# Designing a minibinder for a PilZ domain-containing protein

The target is a PilZ domain-containing protein from Desulfovibrionaceae.

Target sequence: MDFNIQLPDDEERLRKAFRTKVPGLTARFPGLNLVLDVADLSATGLAVLDKSGRFIEKETHEVELLIKDRLFLGGATAMCMRVHDNGVVGLNFVDLDRQRQIKLDKLVLEVQKRLIALRKKKREQG

Starting binder: PSEKEIKKELKKIFEELRKEFLKEFKKKGVSLDIVDEFEFYYEELMSQIAYEPPSELLNAGIILFSYFAKKI

A model of the two together, with the target as the first chain:
């Protein structure tokens, strides 16, 4: 009997441990009538910049992600995990289907690779 | 100790570790591509201090420094 216990490799663990700033990313919350800037994104959640004070911990909301005002990820559910004094709200996706999860993973990976390449360019110019 | 005080101490520890890693990277002639990766993830760790509880920051720091320790 072979058991295939799959553990994330070290590089995957590193990438998934950190949130990524995605240029031009906004989050729309139709139930709250809000469109907010996304401070960072991961495969499991997001942080948004909110001045409205409408987020309450443990409450869930429909959320849509837009990149430069174009829909990237439609109709997901996110639970508010923390509301910080500085206006940052942390949310986790709830019951995200496989296709949407793959799309997020790919975006996060691609942006991380781009940002690392930009750092290399900056170092080579300086 | 308060969450704020714990985060302040974690920040100090992480910065000292960063300095030690940069010294080792230079001493061992580690690829600048690896140093670029390290600095990127270190900056992401620092940005998370404002939002994450201390236990999550510690876990992220352990993952970061353990990964790059293997690159030396």
């Amino acid at each position: 009997m072979d058991f295939n216990i799959q553990l994330p490799d070290d590089e995957e663990r590193l990438r998934k441990a950190f949130r990524t700033k995605v240029p031009g990313l906004t989050a729309r919350f139709p139930g709250l009538n809000l469109v907010l800037d996304v401070a960072d994104l991961s495969a499991t959640g997001l942080a948004v910049l909110d001045k409205s004070g409408r987020f309450i911990e443990k409450e869930t909301h429909e959320v849509e992600l837009l990149i430069k005002d174009r829909l990237f990820l439609g109709g997901a559910t996110a639970m508010c995990m923390r509301v910080h004094d500085n206006g940052v709200v942390g949310l986790n996706f709830v019951d995200l289907d496989r296709q949407r999860q793959i799309k997020l993973d790919k975006l996060v990976l691609e942006v991380q690779k781009r940002l690392i390449a930009l750092r290399k360019k900056k170092r080579e110019q300086g | 100790p308060s969450e704020k005080e714990i985060k302040k101490e974690l920040k100090k520890i992480f910065e000292e570790l960063r300095k030690e890693f940069l010294k080792e990277f230079k001493k061992k002639g580690v690829s600048l591509d690896i140093v670029d990766e390290f600095e990127f993830y270190y900056e992401e760790l620092m940005s998370q201090i404002a939002y994450e509880p201390p236990s999550e920051l510690l876990n992220a720091g352990i993952i970061l420094f353990s990964y790059f320790a293997k690159k030396i």

Every structure and outcome here is a computer prediction, not a laboratory measurement.

## Trial 1: Y41->D

How does the binder change Y41->D affect binding relative to the starting design?

Prediction: Likely much impaired, so the starting design remains the running best. Y41, on the binder's second helix, rests against target L14, R15 and F18 and hydrogen bonds to target Q112. With aspartate there, the binder cannot be placed reliably. A short, charged side chain is probably a poor cover for this largely nonpolar patch.

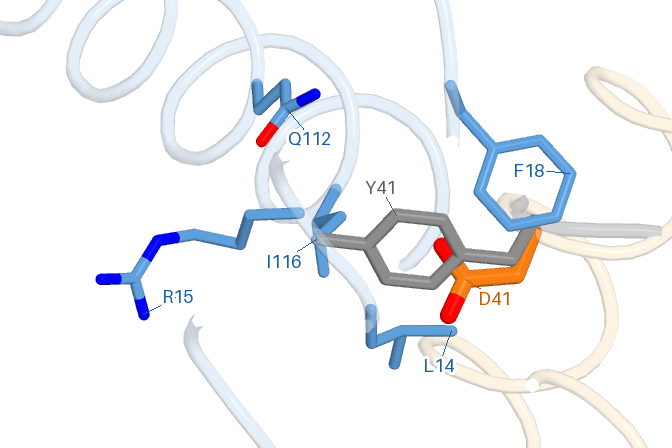
Y41->D laid onto the earlier pose, with the old side chain gray, the new one orange, and target L14, R15, F18, Q112 and I116 blue. Dashes in these pictures mark polar contacts in a single prediction; some don't hold up in repeat predictions, and the text doesn't count them.

## Trial 2: F40->I

Is binding better after F40->I?

Prediction: No, it is expected to be worse. On helix 2, the binder's F40 lies against target Q112, L115 and I116. Isoleucine keeps I116 and picks up target R119, but lets go of Q112 and L115. Although neighboring binder residues gain contacts, the smaller, branched side chain seems unable to replace the broad ring.

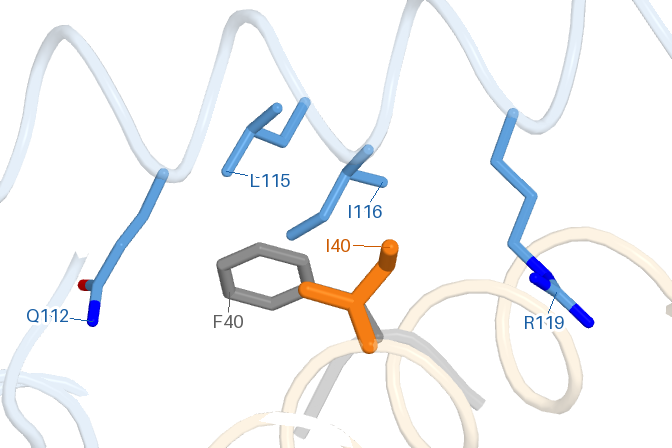
F40->I beside target Q112, L115, I116 and R119.

## Trial 3: E52->Q/Y67->F

Is E52->Q/Y67->F positive, negative or neutral for affinity?

Prediction: Most likely neutral, and neither change is kept. In the binder's loop, E52 gives up a salt bridge with target R19, and glutamine only grazes the surface. On helix 3, F67 meets target D10, E11 and L14 just as tyrosine does. Unless the two effects cancel, neither the bridge nor the hydroxyl appears to contribute much.

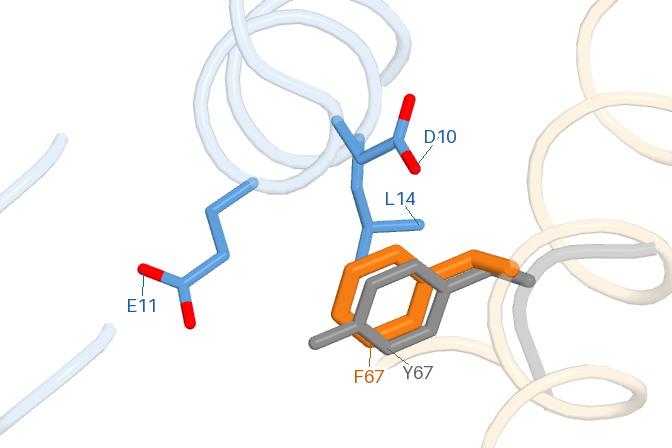
Y67->F beside target D10, E11 and L14.

## Trial 4: L64->E

Is it fair to claim that L64->E makes a better binder than the running best?

Prediction: No, the two come out about equal, and leucine stays. This helix 3 position touches target F18 with either side chain. Glutamate's methylene groups may supply enough nonpolar contact while its charge remains exposed to water.

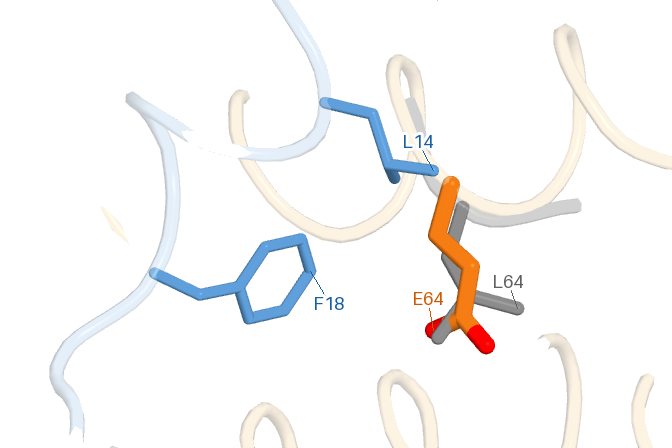
L64->E beside target L14 and F18.

## Trial 5: D33->Q/E44->I

Does D33->Q/E44->I give the target a stronger partner?

Prediction: No, a weaker one is expected. In the running best, binder D33 forms a salt bridge with target K120, and binder E44, further along helix 2, leans on target F18. The variant has no dependable bound arrangement. Removing two acids near a basic stretch of the target may be the cost, but their effects cannot be separated.

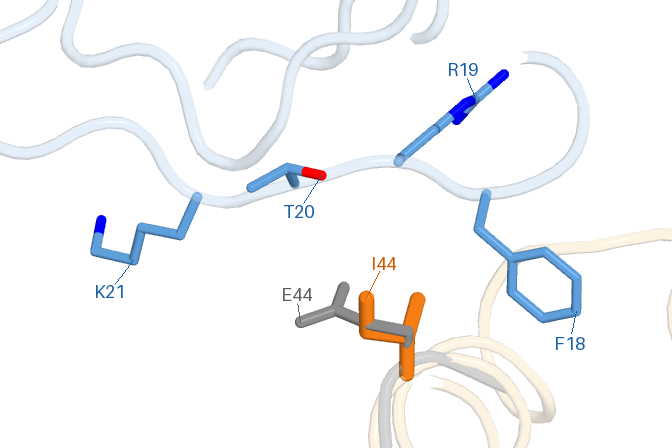
E44->I beside target F18, R19, T20 and K21.

## Trial 6: D36->S/Q48->M

Does the D36->S/Q48->M variant hold the target more tightly?

Prediction: Seemingly not; its modelled grip loosens. Both changes lie on helix 2. Binder D36 touches target K120 and forms a salt bridge with target R123, while binder Q48 hydrogen bonds to the backbone of target R19. Serine lacks the charge and methionine lacks the amide, so either loss could matter. The variant's placement is too uncertain to say more.

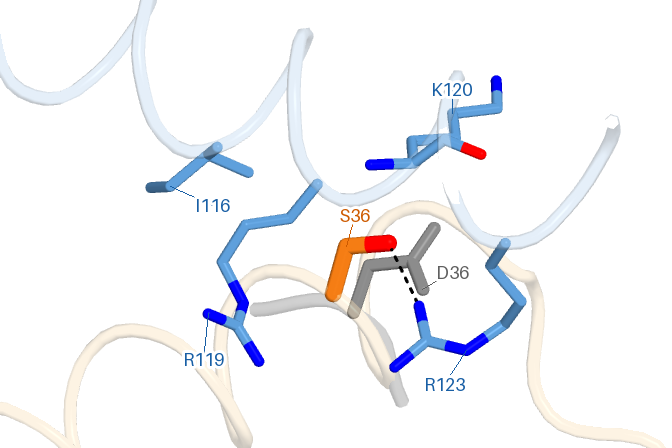
D36->S beside target I116, R119, K120 and R123.

## Trial 7: L32->Q/Q48->F

What happens to binding with L32->Q/Q48->F?

Prediction: It likely falls far below the running best. Toward opposite ends of helix 2, binder L32 rests against target R123, and binder Q48 bonds to the backbone of target R19. No convincing complex emerges after the changes. Phenylalanine cannot make that hydrogen bond and may crowd the site, though losing the leucine could also contribute.

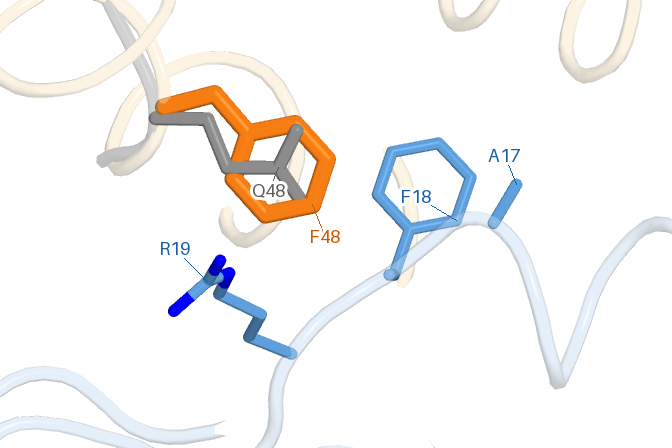
Q48->F laid onto the earlier pose, beside target A17, F18 and R19.

## Trial 8: K70->N

Is binding better after K70->N, or not?

Prediction: It is computed to be worse. K70, near the end of the binder's helix 3, forms a salt bridge with target D10. The shorter, neutral asparagine makes no lasting contact, and binder Y41 also shifts its packing from target R15 to Q112. The lost charge pair is the simplest explanation.

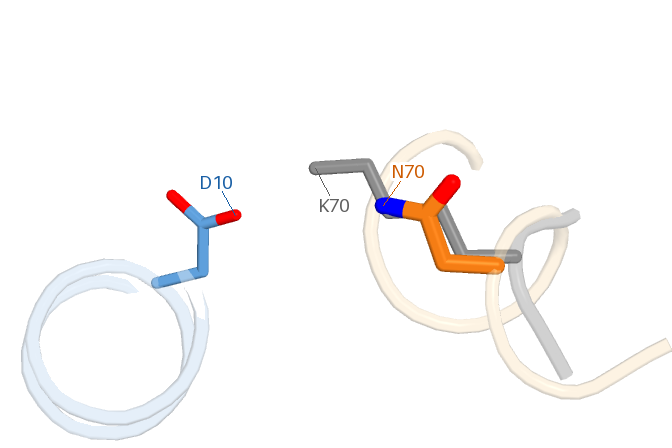
K70->N beside target D10.

## Trial 9: Y41->F/E52->A

How does Y41->F/E52->A rate for affinity: positive, negative or neutral?

Prediction: Neutral, most likely, so the running best stands. Binder F41 still sits against target L14, R15 and F18, without the hydrogen bond to Q112. Binder A52 loses the salt bridge to target R19, while binder D33 gains one to target R123. Read alongside trial 1, this suggests that the ring at position 41 matters much more than its hydroxyl.

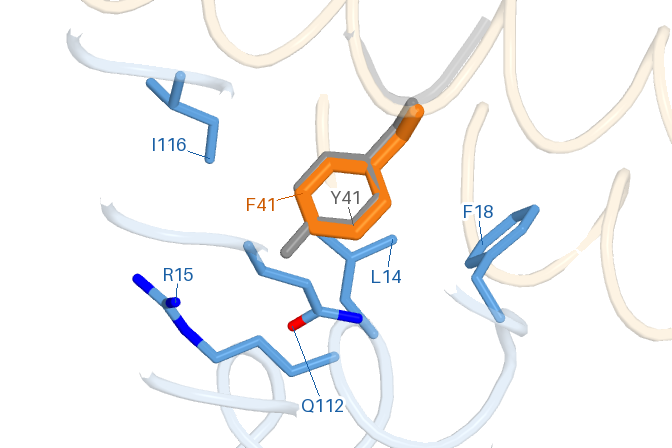
Y41->F beside target L14, R15, F18, Q112 and I116.

## Trial 10: E37->M/S66->T

Would you agree that E37->M/S66->T outperforms the running best?

Prediction: Yes, it is expected to bind better, and it becomes the running best. On helix 2, binder E37 touches target I116 but sits near another negative charge, target E11. Methionine lies against both, plausibly replacing repulsion with useful packing. Position 66, on helix 3, makes no consistent target contact before or after. M37 is therefore the likelier cause, though it is not tested alone.

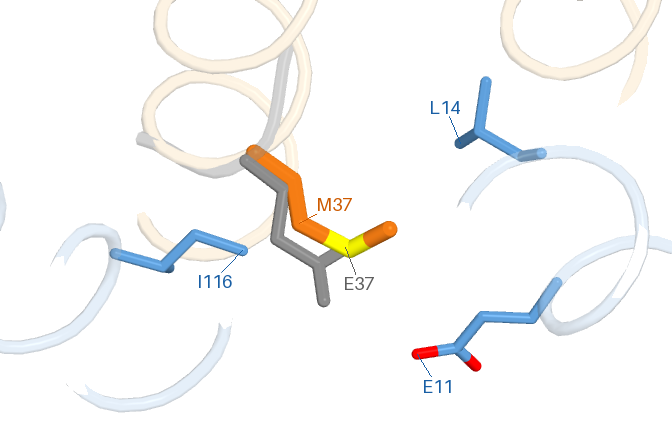
E37->M beside target E11, L14 and I116.

## Trial 11: F68->Y

Does F68->Y offer the target a stronger partner than the running best?

Prediction: No, the modelled partner is weaker. Either ring at this helix 3 position touches target L14. Elsewhere, binder L64 gains contact with that leucine, while binder M37 loses target E11. The added hydroxyl may be awkward to bury, but the contacts do not settle the cause.

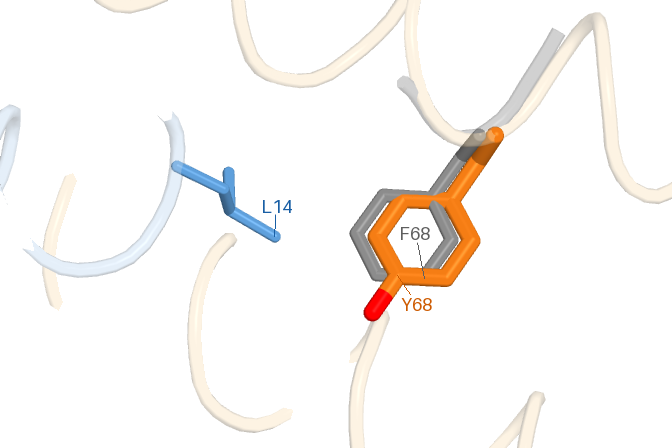
F68->Y beside target L14.

## Trial 12: E39->L/E44->D

Does E39->L/E44->D tighten the binder's hold?

Prediction: Seemingly not; the computed hold is far looser. On helix 2 of the running best, E39 lies against target R119 and E44 against target F18. The variant finds no trustworthy docking position. Leucine removes a negative charge beside an arginine, while aspartate keeps its charge but has less reach. Either or both could be responsible.

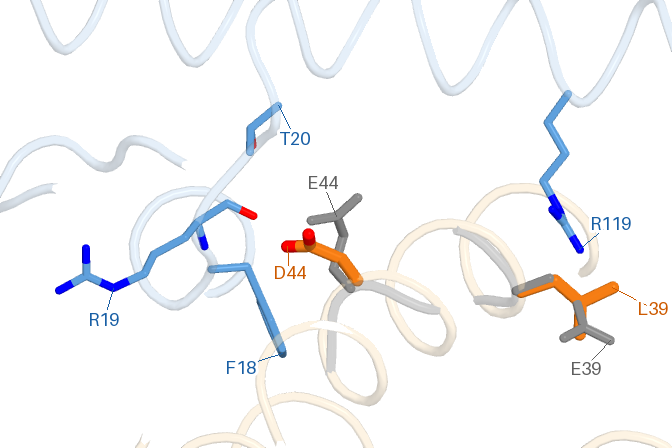
E39->L/E44->D laid onto the earlier pose, beside target F18, R19, T20 and R119.

## Trial 13: I49->T/A60->L

What binding outcome should we expect from I49->T/A60->L?

Prediction: Likely improved, and both changes join the running best. On helix 3, binder A60 touches target F18, and the larger leucine reaches target A17 as well. Binder D36 also gains contact with target R119. Position 49, on helix 2, does not steadily engage the target in either form. Leucine may be filling spare room, although T49 could help indirectly.

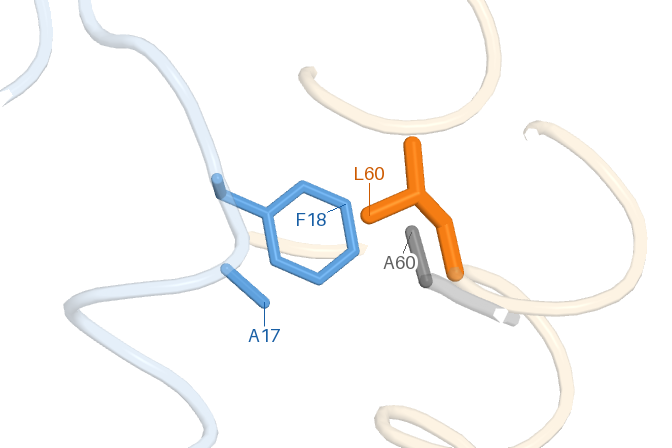
A60->L beside target A17 and F18.

## Trial 14: M37->Y/F40->I

Is binding better with M37->Y/F40->I?

Prediction: No, it is expected to be far worse. Binder M37 touches target E11, whereas tyrosine meets target I116 instead. Binder I40 keeps target L115 and gains R119, but loses Q112 and I116. Binder D36 also parts from target K120. F40->I is already unfavorable alone in trial 2, and a bulky neighbor on helix 2 may compound the poor fit.

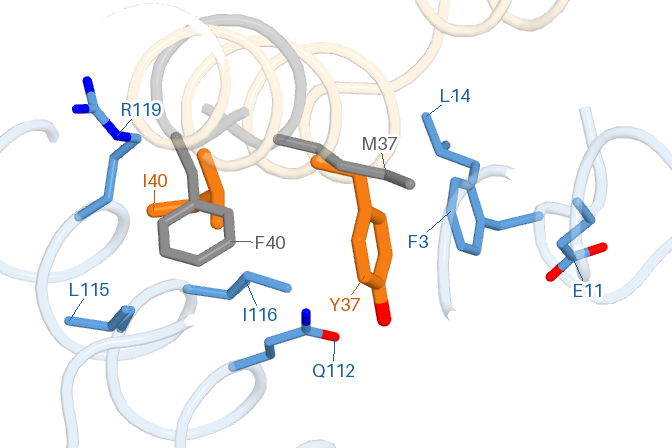
M37->Y/F40->I with nearby target residues, including E11, Q112, L115, I116 and R119.

## Trial 15: E15->K

Is the effect of E15->K on affinity positive, negative or neutral?

Prediction: Positive, most likely, and the change is carried forward. This position on the binder's first helix has no persistent target contact as either glutamate or lysine, so contacts do not explain the gain. The charge reversal might act on the binder's own fold or through longer-range electrostatics.

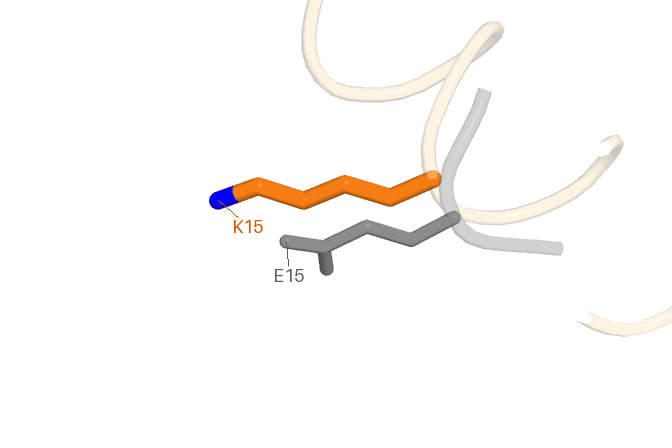
E15->K, with no target residue near enough to draw.

## Trial 16: E44->D/F68->P

Does the claim that E44->D/F68->P beats the running best hold up?

Prediction: No, its computed binding is far worse. Before the changes, binder E44 meets target F18 and binder F68 meets target L14. Afterward, the complex cannot be modelled with confidence. Proline removes an aromatic ring and tends to disrupt helices. E44->D also appears in the steep drop of trial 12, which makes it a suspect without isolating its effect.

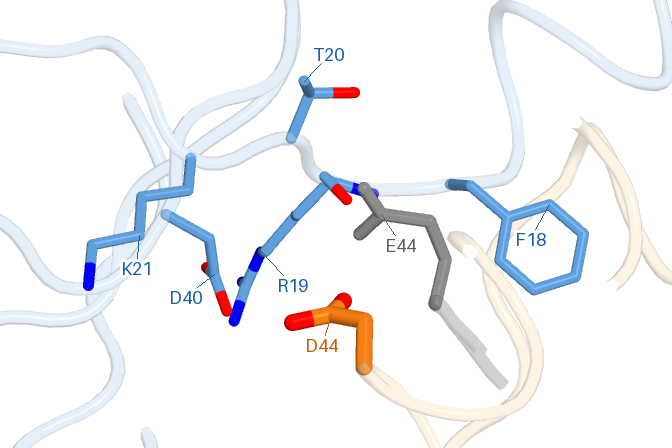
E44->D laid onto the earlier pose, beside target F18, R19, T20, K21 and D40.

## What this target wants from a binder

The best design overall comes from trial 15. It carries E15->K/E37->M/I49->T/A60->L/S66->T and is predicted to bind far better than the starting design, with a confidently modelled interface.

Final binder: PSEKEIKKELKKIFKELRKEFLKEFKKKGVSLDIVDMFEFYYEELMSQTAYEPPSELLNLGIILFTYFAKKI

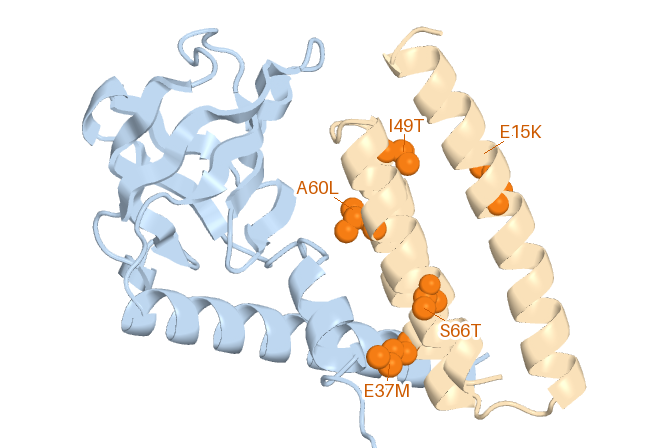
The final complex, with the target pale blue, the binder pale orange, and side chains that differ from the start as orange spheres.

The predictions favor a nonpolar center built from binder helices 2 and 3. Phenylalanine at 40 covers target Q112, L115 and I116, while tyrosine or phenylalanine at 41 covers target L14, R15 and F18. Phenylalanine is preferred to tyrosine at 68. Methionine at 37, beside target E11, and leucine at 60, over target A17 and F18, each belong to a favorable pair of changes.

Around that center, the predictions favor complementary polar groups. The clearest case is binder K70 opposite target D10. Paired changes also support keeping binder D33, D36 and E39 near target R119, K120 and R123, binder E44 against target F18, and binder Q48 at the backbone of target R19. Binder positions 52 and 64 appear more forgiving, and 67 accepts either ring tried. Away from the interface, lysine is favored at binder position 15 for reasons that remain unclear.

For predicted affinity, avoid trading the binder's central rings for smaller side chains, stripping away its polar contacts around the edge, or placing an acid at 37 beside target E11. Shortening binder E44 and putting proline into helix 3 also look risky, though neither is tested alone.